# Reshaping a helical minibinder against a bacterial CBS domain protein, one round at a time

The target is a bacterial CBS domain-containing protein, and the binder is a 94-residue minibinder.

Target sequence: MKTVTKKEEKVRDRMSSSVISVTSDDTLKTAMDLLARKKIRELPVIEKSRLVGIVTDRDLREIAPSYPLFRDSQEIHQHLKRLKVANAMTVDPLVIDPEAPLVSAAEILLRYQIGSLPVVENQRVVGIVSVSDILKAYIEQNRRGQKKA

Starting binder: MSEREERQERKERQFKRLSEKIERVAALASTEDSTARVSFEKTEDEASVVLDFEGVEEFYVAILERLAYLALLAWYGGDPEAIRRRQALRVRRR

Predicted starting complex, target first:
Amino acid sequence: MKTVTKKEEKVRDRMSSSVISVTSDDTLKTAMDLLARKKIRELPVIEKSRLVGIVTDRDLREIAPSYPLFRDSQEIHQHLKRLKVANAMTVDPLVIDPEAPLVSAAEILLRYQIGSLPVVENQRVVGIVSVSDILKAYIEQNRRGQKKA
Amino acid sequence: MSEREERQERKERQFKRLSEKIERVAALASTEDSTARVSFEKTEDEASVVLDFEGVEEFYVAILERLAYLALLAWYGGDPEAIRRRQALRVRRR
Repeated sequence: MKTVTKKEEKVRDRMSSSVISVTSDDTLKTAMDLLARKKIRELPVIEKSRLVGIVTDRDLREIAPSYPLFRDSQEIHQHLKRLKVANAMTVDPLVIDPEAPLVSAAEILLRYQIGSLPVVENQRVVGIVSVSDILKAYIEQNRRGQKKA
Repeated sequence: MSEREERQERKERQFKRLSEKIERVAALASTEDSTARVSFEKTEDEASVVLDFEGVEEFYVAILERLAYLALLAWYGGDPEAIRRRQALRVRRR
């Protein structure tokens, strides 16, 4: 009996495996600079090789009252130097296994209205998968079908 | 799960997330010479936040008021008028 297998993408197929992270004792200015310089929207927070949180652009906007309006001012830089990642991070973030189906990541991102998921294997962060990664996969899958048409 | 149940779950998650952040910042703002106290009052349908500051630097007051407002905004579905009508955010300074 021949089985027809549908090839499903896994989280690891679309995740970013080059993970940039911070610690809970880093300042929010360090986090802001990394998000901007690396053009990413989220940073896993890691202590002793374990994921303890995630800090995002949203977290910065919530805790730094002038952040969206005065990002380049000295006042904002001093503001963010006084706060640590631990003060702004989301604790106990949702995570996903790299072998999970990519659609499972999409369902979690949608249900919980979050922008990214740390990918954890053996209690270590091995990647991060985002809404953008899901959208890229969707676009590529649909373009492949259109080429055959 | 119904859309009403999903909306309520989201509101409760966001309120909880922000309330925990408020508590962490309040602890940071409290020193030997200053006290930032946060009280959360919640029923099935209503929530309120009381911020009580004694000697707290304006830097932390501004952050805590903003976070409390955002938590209540999440609870009341993005409706600033509900927050105001219920006087859901109260600030005391000494």

The structures and binding effects described here all come from computer models, not from laboratory measurements.

The site on the target mixes charge with greasy and aromatic surface. Target helices supply R58, D59, R61, E62, I63, H79, R82, A86, N87, A88, L110, R111 and Y112, while loops supply A64, L83, M89, T90, V91, L94, Q113 and I114. The binder meets this surface mainly with two helices. Each round below changed one or two binder residues in the running best, the most favorably predicted design so far.

Round 1. The substitutions were A62L and R66M, both on the binder's helix 2. A62 only grazed the target's P65, while R66 lay against P65 and hydrogen-bonded through its side chain to the backbone of E62. Quick pass on A62L with R66M: the pair was predicted to hurt binding badly, so the starting design remained the running best. The model found no trustworthy placement for this variant, so its contacts cannot be read. Methionine cannot replace arginine's charge or its hydrogen bonds, which may have contributed, but the pair was not separated.

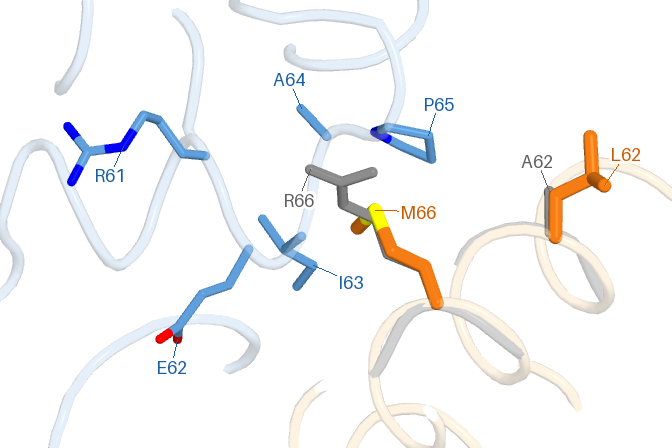
A62L and R66M laid onto the earlier design's pose, with target residues R61, E62, I63, A64 and P65. The close-ups each come from a single predicted structure, whose polar contacts are dashed; the text follows the consensus of the predictions, so the two can differ.

Round 2. E9A fell on helix 1 and L70N on helix 2. E9 formed a salt bridge with the target's R111, and L70 rested against E62. The sequence containing E9A and L70N was predicted to bind the target more loosely, and it was not carried forward. A9 had no steady contact, and N70 only skimmed E62. The shorter, polar asparagine probably covered E62 less well than leucine, though either change could have been responsible.

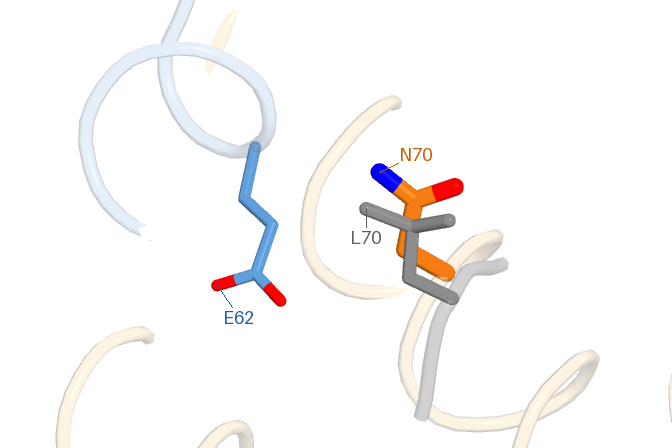
L70N beside the target's E62.

Round 3. L18M was made on helix 1 and Y60E on helix 2. L18 brushed the target's E62, and Y60 brushed R82. What happened to predicted binding with L18M and Y60E was that it went down, by a large margin, and the running best stood. M18 actually settled more fully against E62, while E60 lost steady contact and the binder's R13 came near the like-charged R111. These modest shifts do not explain so large a drop.

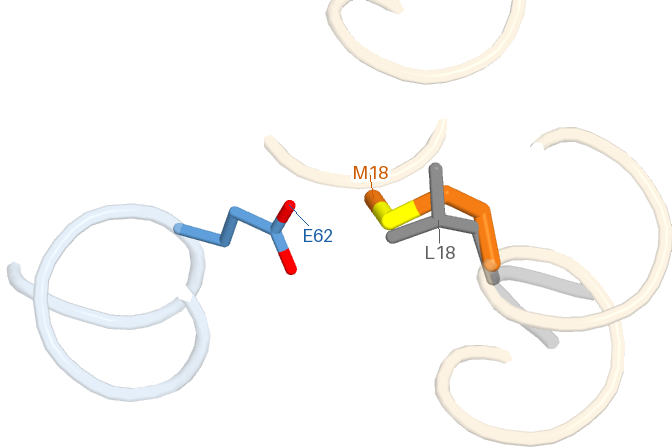
L18M beside the target's E62.

Round 4. The substitutions were E9L and V25I, both on helix 1. E9 held its salt bridge with the target's R111, and V25 lightly touched I63 and N87. Predicted affinity of the binder for the target following E9L and V25I, with the running best as reference, increased, and this sequence became the new running best. L9 now packed against Y112, and I25 kept V25's light contacts. Nearby, R10 packed on Y112 and its side chain hydrogen-bonded to the backbone of R111, while R13 reached L94. A greasy leucine probably suits the aromatic face of Y112, but the two changes were not tested apart.

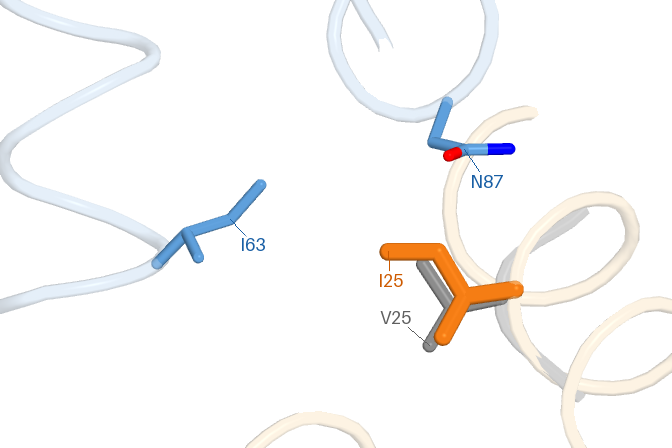
V25I beside the target's I63 and N87.

Round 5. R13Y was a single change on helix 1, where R13 lay against the target's L94 and Y112. When R13Y was introduced, the complex with the target was predicted to be tighter, and the variant became the running best. Y13 kept both neighbors and added I114, while the binder's Q14 gained a side-chain hydrogen bond to the backbone of Y112. In exchange, R10 lost its hydrogen bond to R111 and R17 lost its packing on T90. An uncharged aromatic ring is likely a better match than arginine for this largely greasy patch.

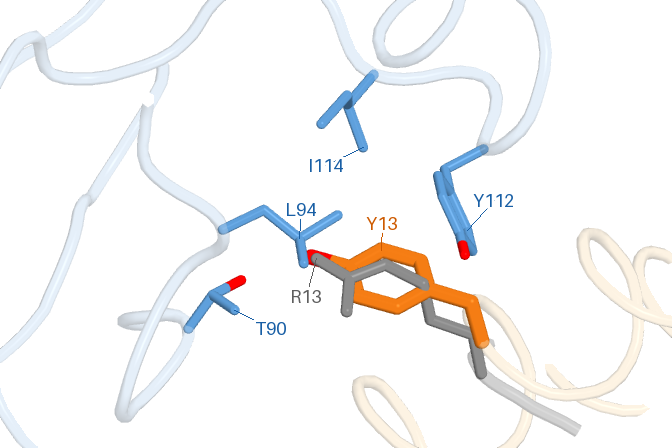
R13Y beside the target's T90, L94, Y112 and I114.

Round 6. F59Y changed a helix 2 phenylalanine that packed on the target's H79, R82 and L83. Quick pass on F59Y: it seemed neutral for predicted binding, and the running best was kept. Y59 still packed on H79 and R82 and added a side-chain hydrogen bond to the backbone of H79, but it lost L83. The new polar contact may have offset the lost greasy one.

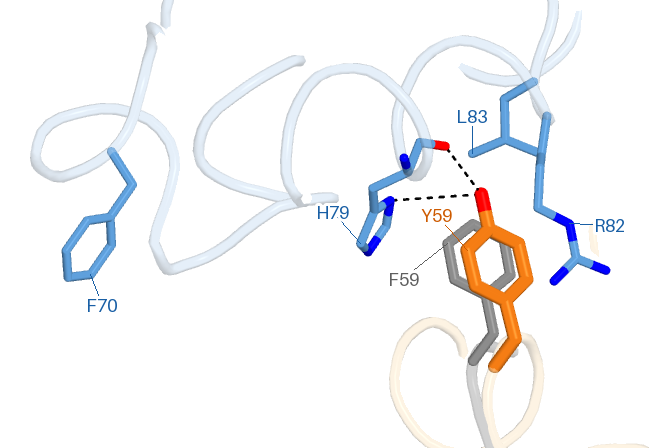
F59Y beside the target's F70, H79, R82 and L83.

Round 7. E6P was placed in helix 1 and R66L in helix 2. E6 formed a salt bridge with the target's R111, and R66 hydrogen-bonded through its side chain to the backbone of R61 and E62. The sequence containing E6P and R66L was predicted to bind the target much more loosely, and it was set aside. P6 and L66 only grazed R111 and E62, and the binder's F59 lost its packing on R82, although R17 regained T90. Leucine cannot make R66's hydrogen bonds, a plausible part of the loss, but the proline confounds the reading.

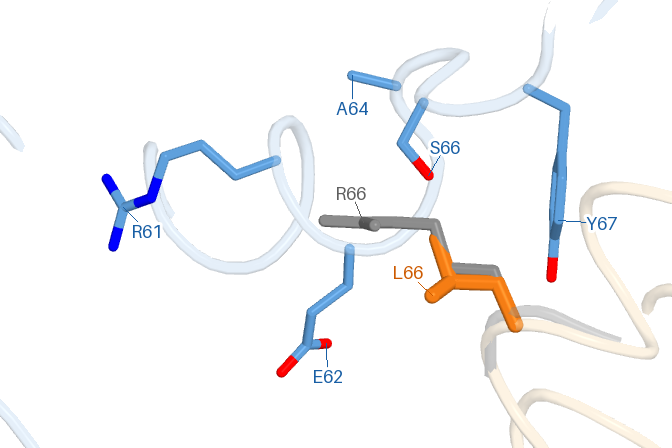
R66L beside the target's R61, E62, A64, S66 and Y67.

Round 8. L9R changed helix 1 and F59I changed helix 2. L9 lightly touched the target's R111 and Y112, while F59 packed on H79, R82 and L83. What happened to predicted binding with L9R and F59I was that it went down, so the running best held. R9 only skimmed Y112, and I59 kept H79 alone. Y13 also lost I114, while R17 gained T90. Isoleucine, smaller than phenylalanine and without a ring, may fill this spot poorly, though L9R could share the blame.

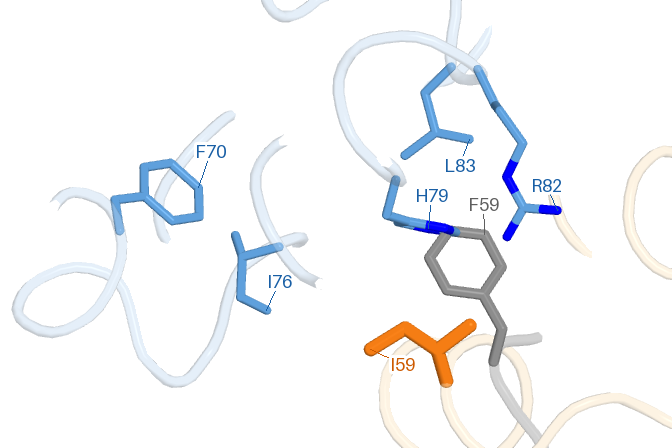
F59I beside the target's F70, I76, H79, R82 and L83.

Round 9. R17E changed helix 1 and F59W changed helix 2. R17 made salt bridges with the target's D59 and E62 despite sitting near R58, and F59 packed on H79, R82 and L83. Predicted affinity of the binder for the target following R17E and F59W, with the running best as reference, decreased, and neither change was kept. E17 sat near the like-charged D59, though it hydrogen-bonded to T90 and packed on it. W59 retained all three of F59's partners. Elsewhere, Y13 lost I114 and R66 lost its hydrogen bond to R61. The reversed charge at position 17 is the likelier cause, though this remains unproven.

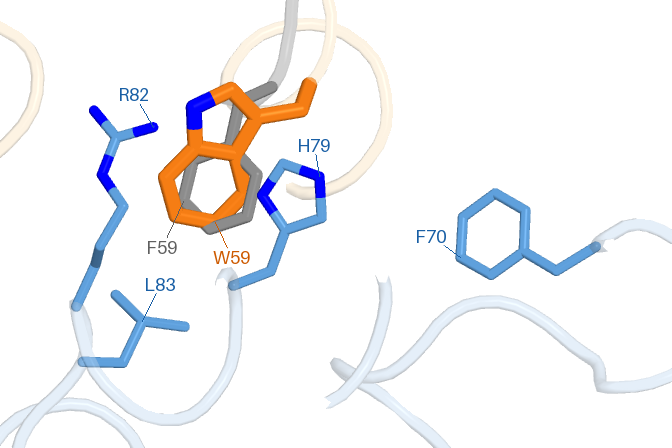
F59W beside the target's F70, H79, R82 and L83.

Round 10. L70V trimmed a helix 2 leucine that rested against the target's E62. When L70V was introduced, the complex with the target was predicted to be no different, and the running best remained. V70 still packed on E62, so a slightly smaller greasy side chain appears to be enough here.

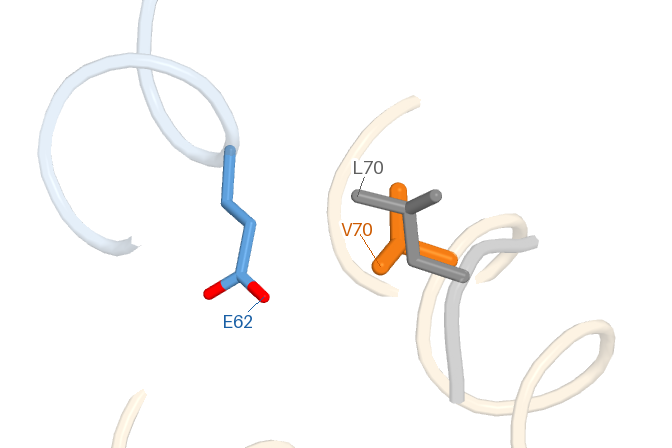
L70V beside the target's E62.

Round 11. L28E was made on helix 1 and E58N on helix 2. L28 brushed the target's L83 and N87, while E58 had no steady contact. Quick pass on L28E with E58N: the pair seemed neutral for predicted binding, and it was not adopted. E28 still brushed N87, and N58 touched nothing steadily. With so little contact to lose, both positions probably matter little.

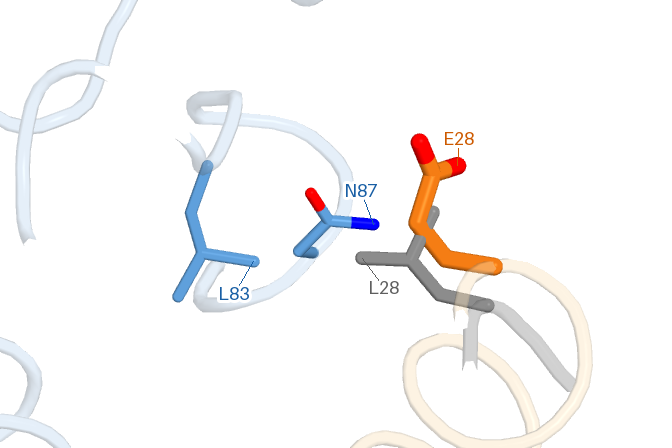
L28E beside the target's L83 and N87.

Round 12. R10Y changed a helix 1 arginine that packed on the target's Y112 and Q113. The sequence containing R10Y was predicted to bind the target with unchanged tightness, and the running best stayed in place. Y10 packed on the same two residues, which suggests that an aromatic ring can cover this surface about as well as arginine's long side chain.

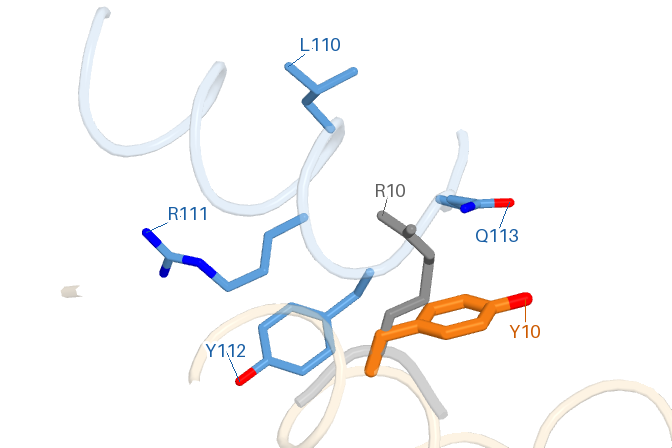
R10Y beside the target's L110, R111, Y112 and Q113.

Round 13. F59I and L67E both fell on helix 2. F59 packed on the target's H79, R82 and L83, and L67 packed on E62. What happened to predicted binding with F59I and L67E was that it went down sharply, leaving the running best unchanged. The model gave no dependable placement, so there were no new contacts to interpret. A negative charge at position 67 would probably be unwelcome beside E62, but F59I was changed at the same time.

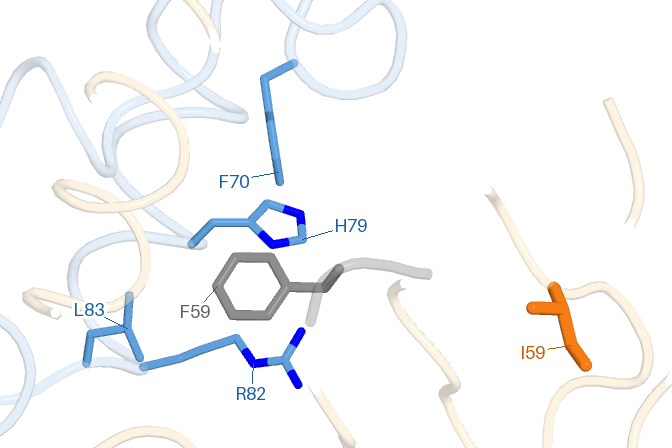
F59I laid onto the earlier design's pose, with target residues F70, H79, R82 and L83.

Round 14. E6A was made on helix 1 and E57W in a loop. E6 formed a salt bridge with the target's R111, and E57 formed one with R82. Predicted affinity of the binder for the target following E6A and E57W, with the running best as reference, decreased, and the pair was dropped. A6 barely reached R111, while W57 packed on H79 and R82. F59 lost R82, and R66 lost its hydrogen bond to R61. Tryptophan's bulk may have crowded F59 away from R82, though this round alone could not separate the two changes.

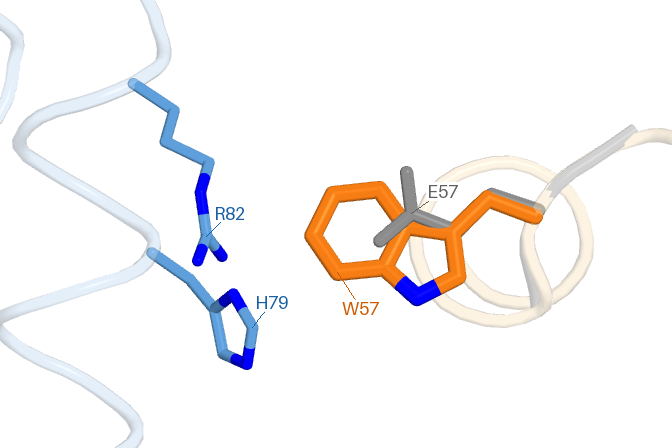
E57W beside the target's H79 and R82.

Round 15. Q14E changed helix 1 and A62Q changed helix 2. Q14 hydrogen-bonded through its side chain to the backbone of the target's Y112, and A62 had no steady contact. When Q14E and A62Q were introduced, the complex with the target was predicted to be no different, so the running best was retained. E14 formed a salt bridge with R58 but sat near the like-charged E62, and Q62 still made no steady contact. R17 gained T90, while Y13 lost I114 and R66 lost R61. Gains and losses appear to have roughly balanced.

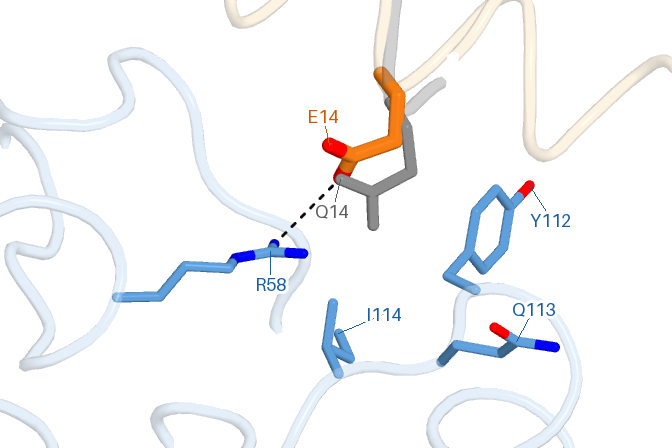
Q14E beside the target's R58, Y112, Q113 and I114.

Round 16. L9W and R10K were neighbors on helix 1. L9 lightly touched the target's R111 and Y112, and R10 packed on Y112 and Q113. Quick pass on L9W with R10K: the pair seemed to hurt predicted binding, and the running best survived. W9 packed on Y112, but K10 only brushed R111, and Y13 lost I114. Bulky tryptophan may have disturbed its neighbors, though R10K could also have contributed.

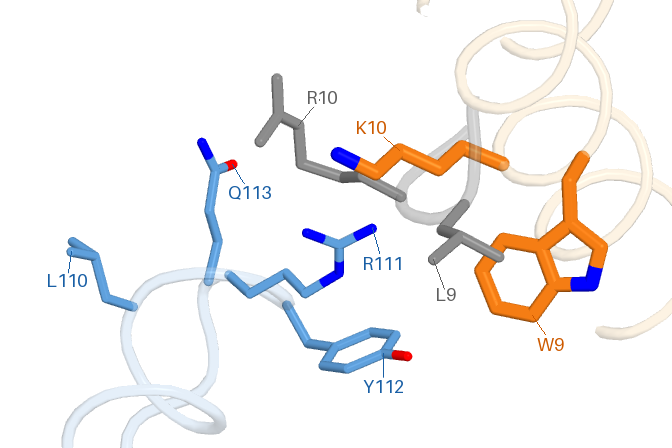
L9W and R10K beside the target's L110, R111, Y112 and Q113.

Round 17. Y13K and K21E both changed helix 1. Y13 packed on the target's L94, Y112 and I114. K21 made salt bridges with D59 and E62, packed on A88 and hydrogen-bonded through its side chain to that residue's backbone. The sequence containing Y13K and K21E was predicted to bind the target far more loosely, and it was rejected. No reliable placement emerged. K21E would probably replace attraction to D59 and E62 with repulsion, but Y13K also removed a ring from the greasy patch.

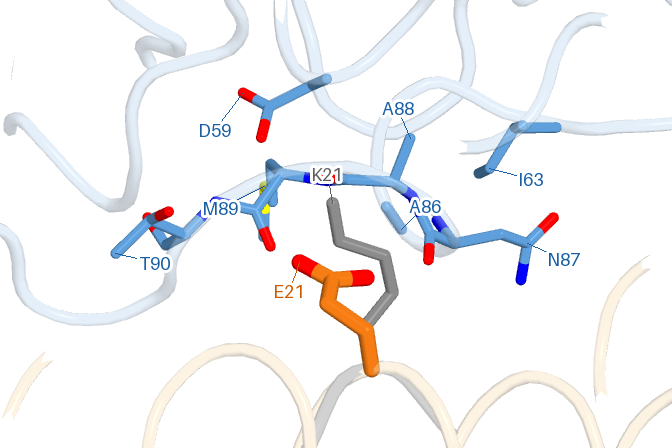
K21E laid onto the earlier design's pose, with target residues D59, I63, A86, N87, A88, M89 and T90.

Round 18. E6A was tested alone on helix 1, removing the salt bridge between E6 and the target's R111. What happened to predicted binding with E6A was that it stayed put, and the running best was not replaced. A6 barely touched R111, so that salt bridge probably adds little. This also casts more suspicion on E57W for the loss in round 14.

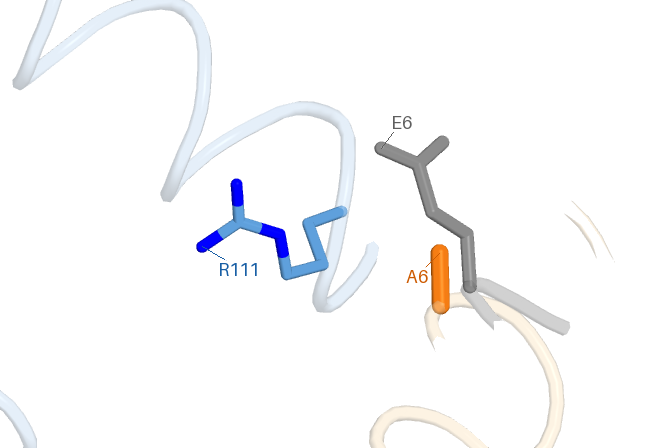
E6A beside the target's R111.

The best design overall was the one adopted in round 5. It carries E9L, V25I and R13Y, and it was predicted to bind better than the starting design.

Final binder: MSEREERQLRKEYQFKRLSEKIERIAALASTEDSTARVSFEKTEDEASVVLDFEGVEEFYVAILERLAYLALLAWYGGDPEAIRRRQALRVRRR

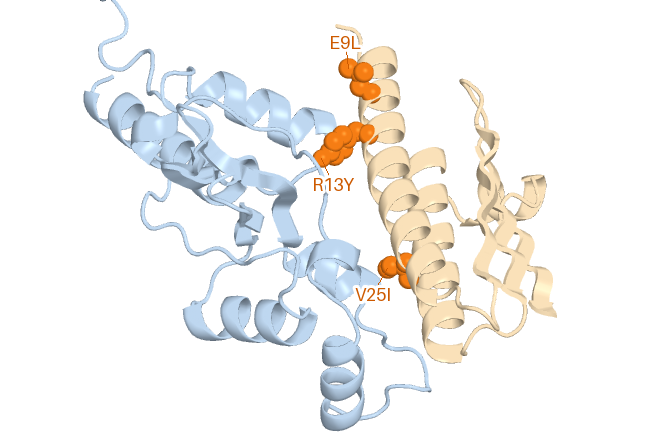
The whole final complex, with the target in pale blue, the binder in pale orange and the side chains that differ from the start as orange spheres.

What does this target want from a binder? Along helix 1, the predictions favor a greasy or aromatic strip facing L94, Y112 and I114. Tyrosine at position 13 has the clearest support, having been tested alone. Leucine at 9 did well alongside V25I, whereas alanine, arginine and tryptophan there all appeared in weaker pairs. Position 10 accepted arginine or tyrosine.

Farther along that helix, the acidic pair D59 and E62 calls for positive side chains at 17 and 21. Glutamate at either position came with a loss, though always beside another change. On helix 2, the predictions favor an aromatic residue at 59: tyrosine matched phenylalanine, while isoleucine appeared only in losing pairs. Arginine at 66 looks worth keeping for its backbone hydrogen bonds, since both greasy replacements came with large losses, again in pairs. Position 70 accepted leucine or valine, and asparagine there came with a loss.

The predictions advise against negative charge facing D59 and E62, and against tryptophan at 57, where E57 pairs with R82. Positions 6 and 28 seem more forgiving, although proline at 6 remains suspect.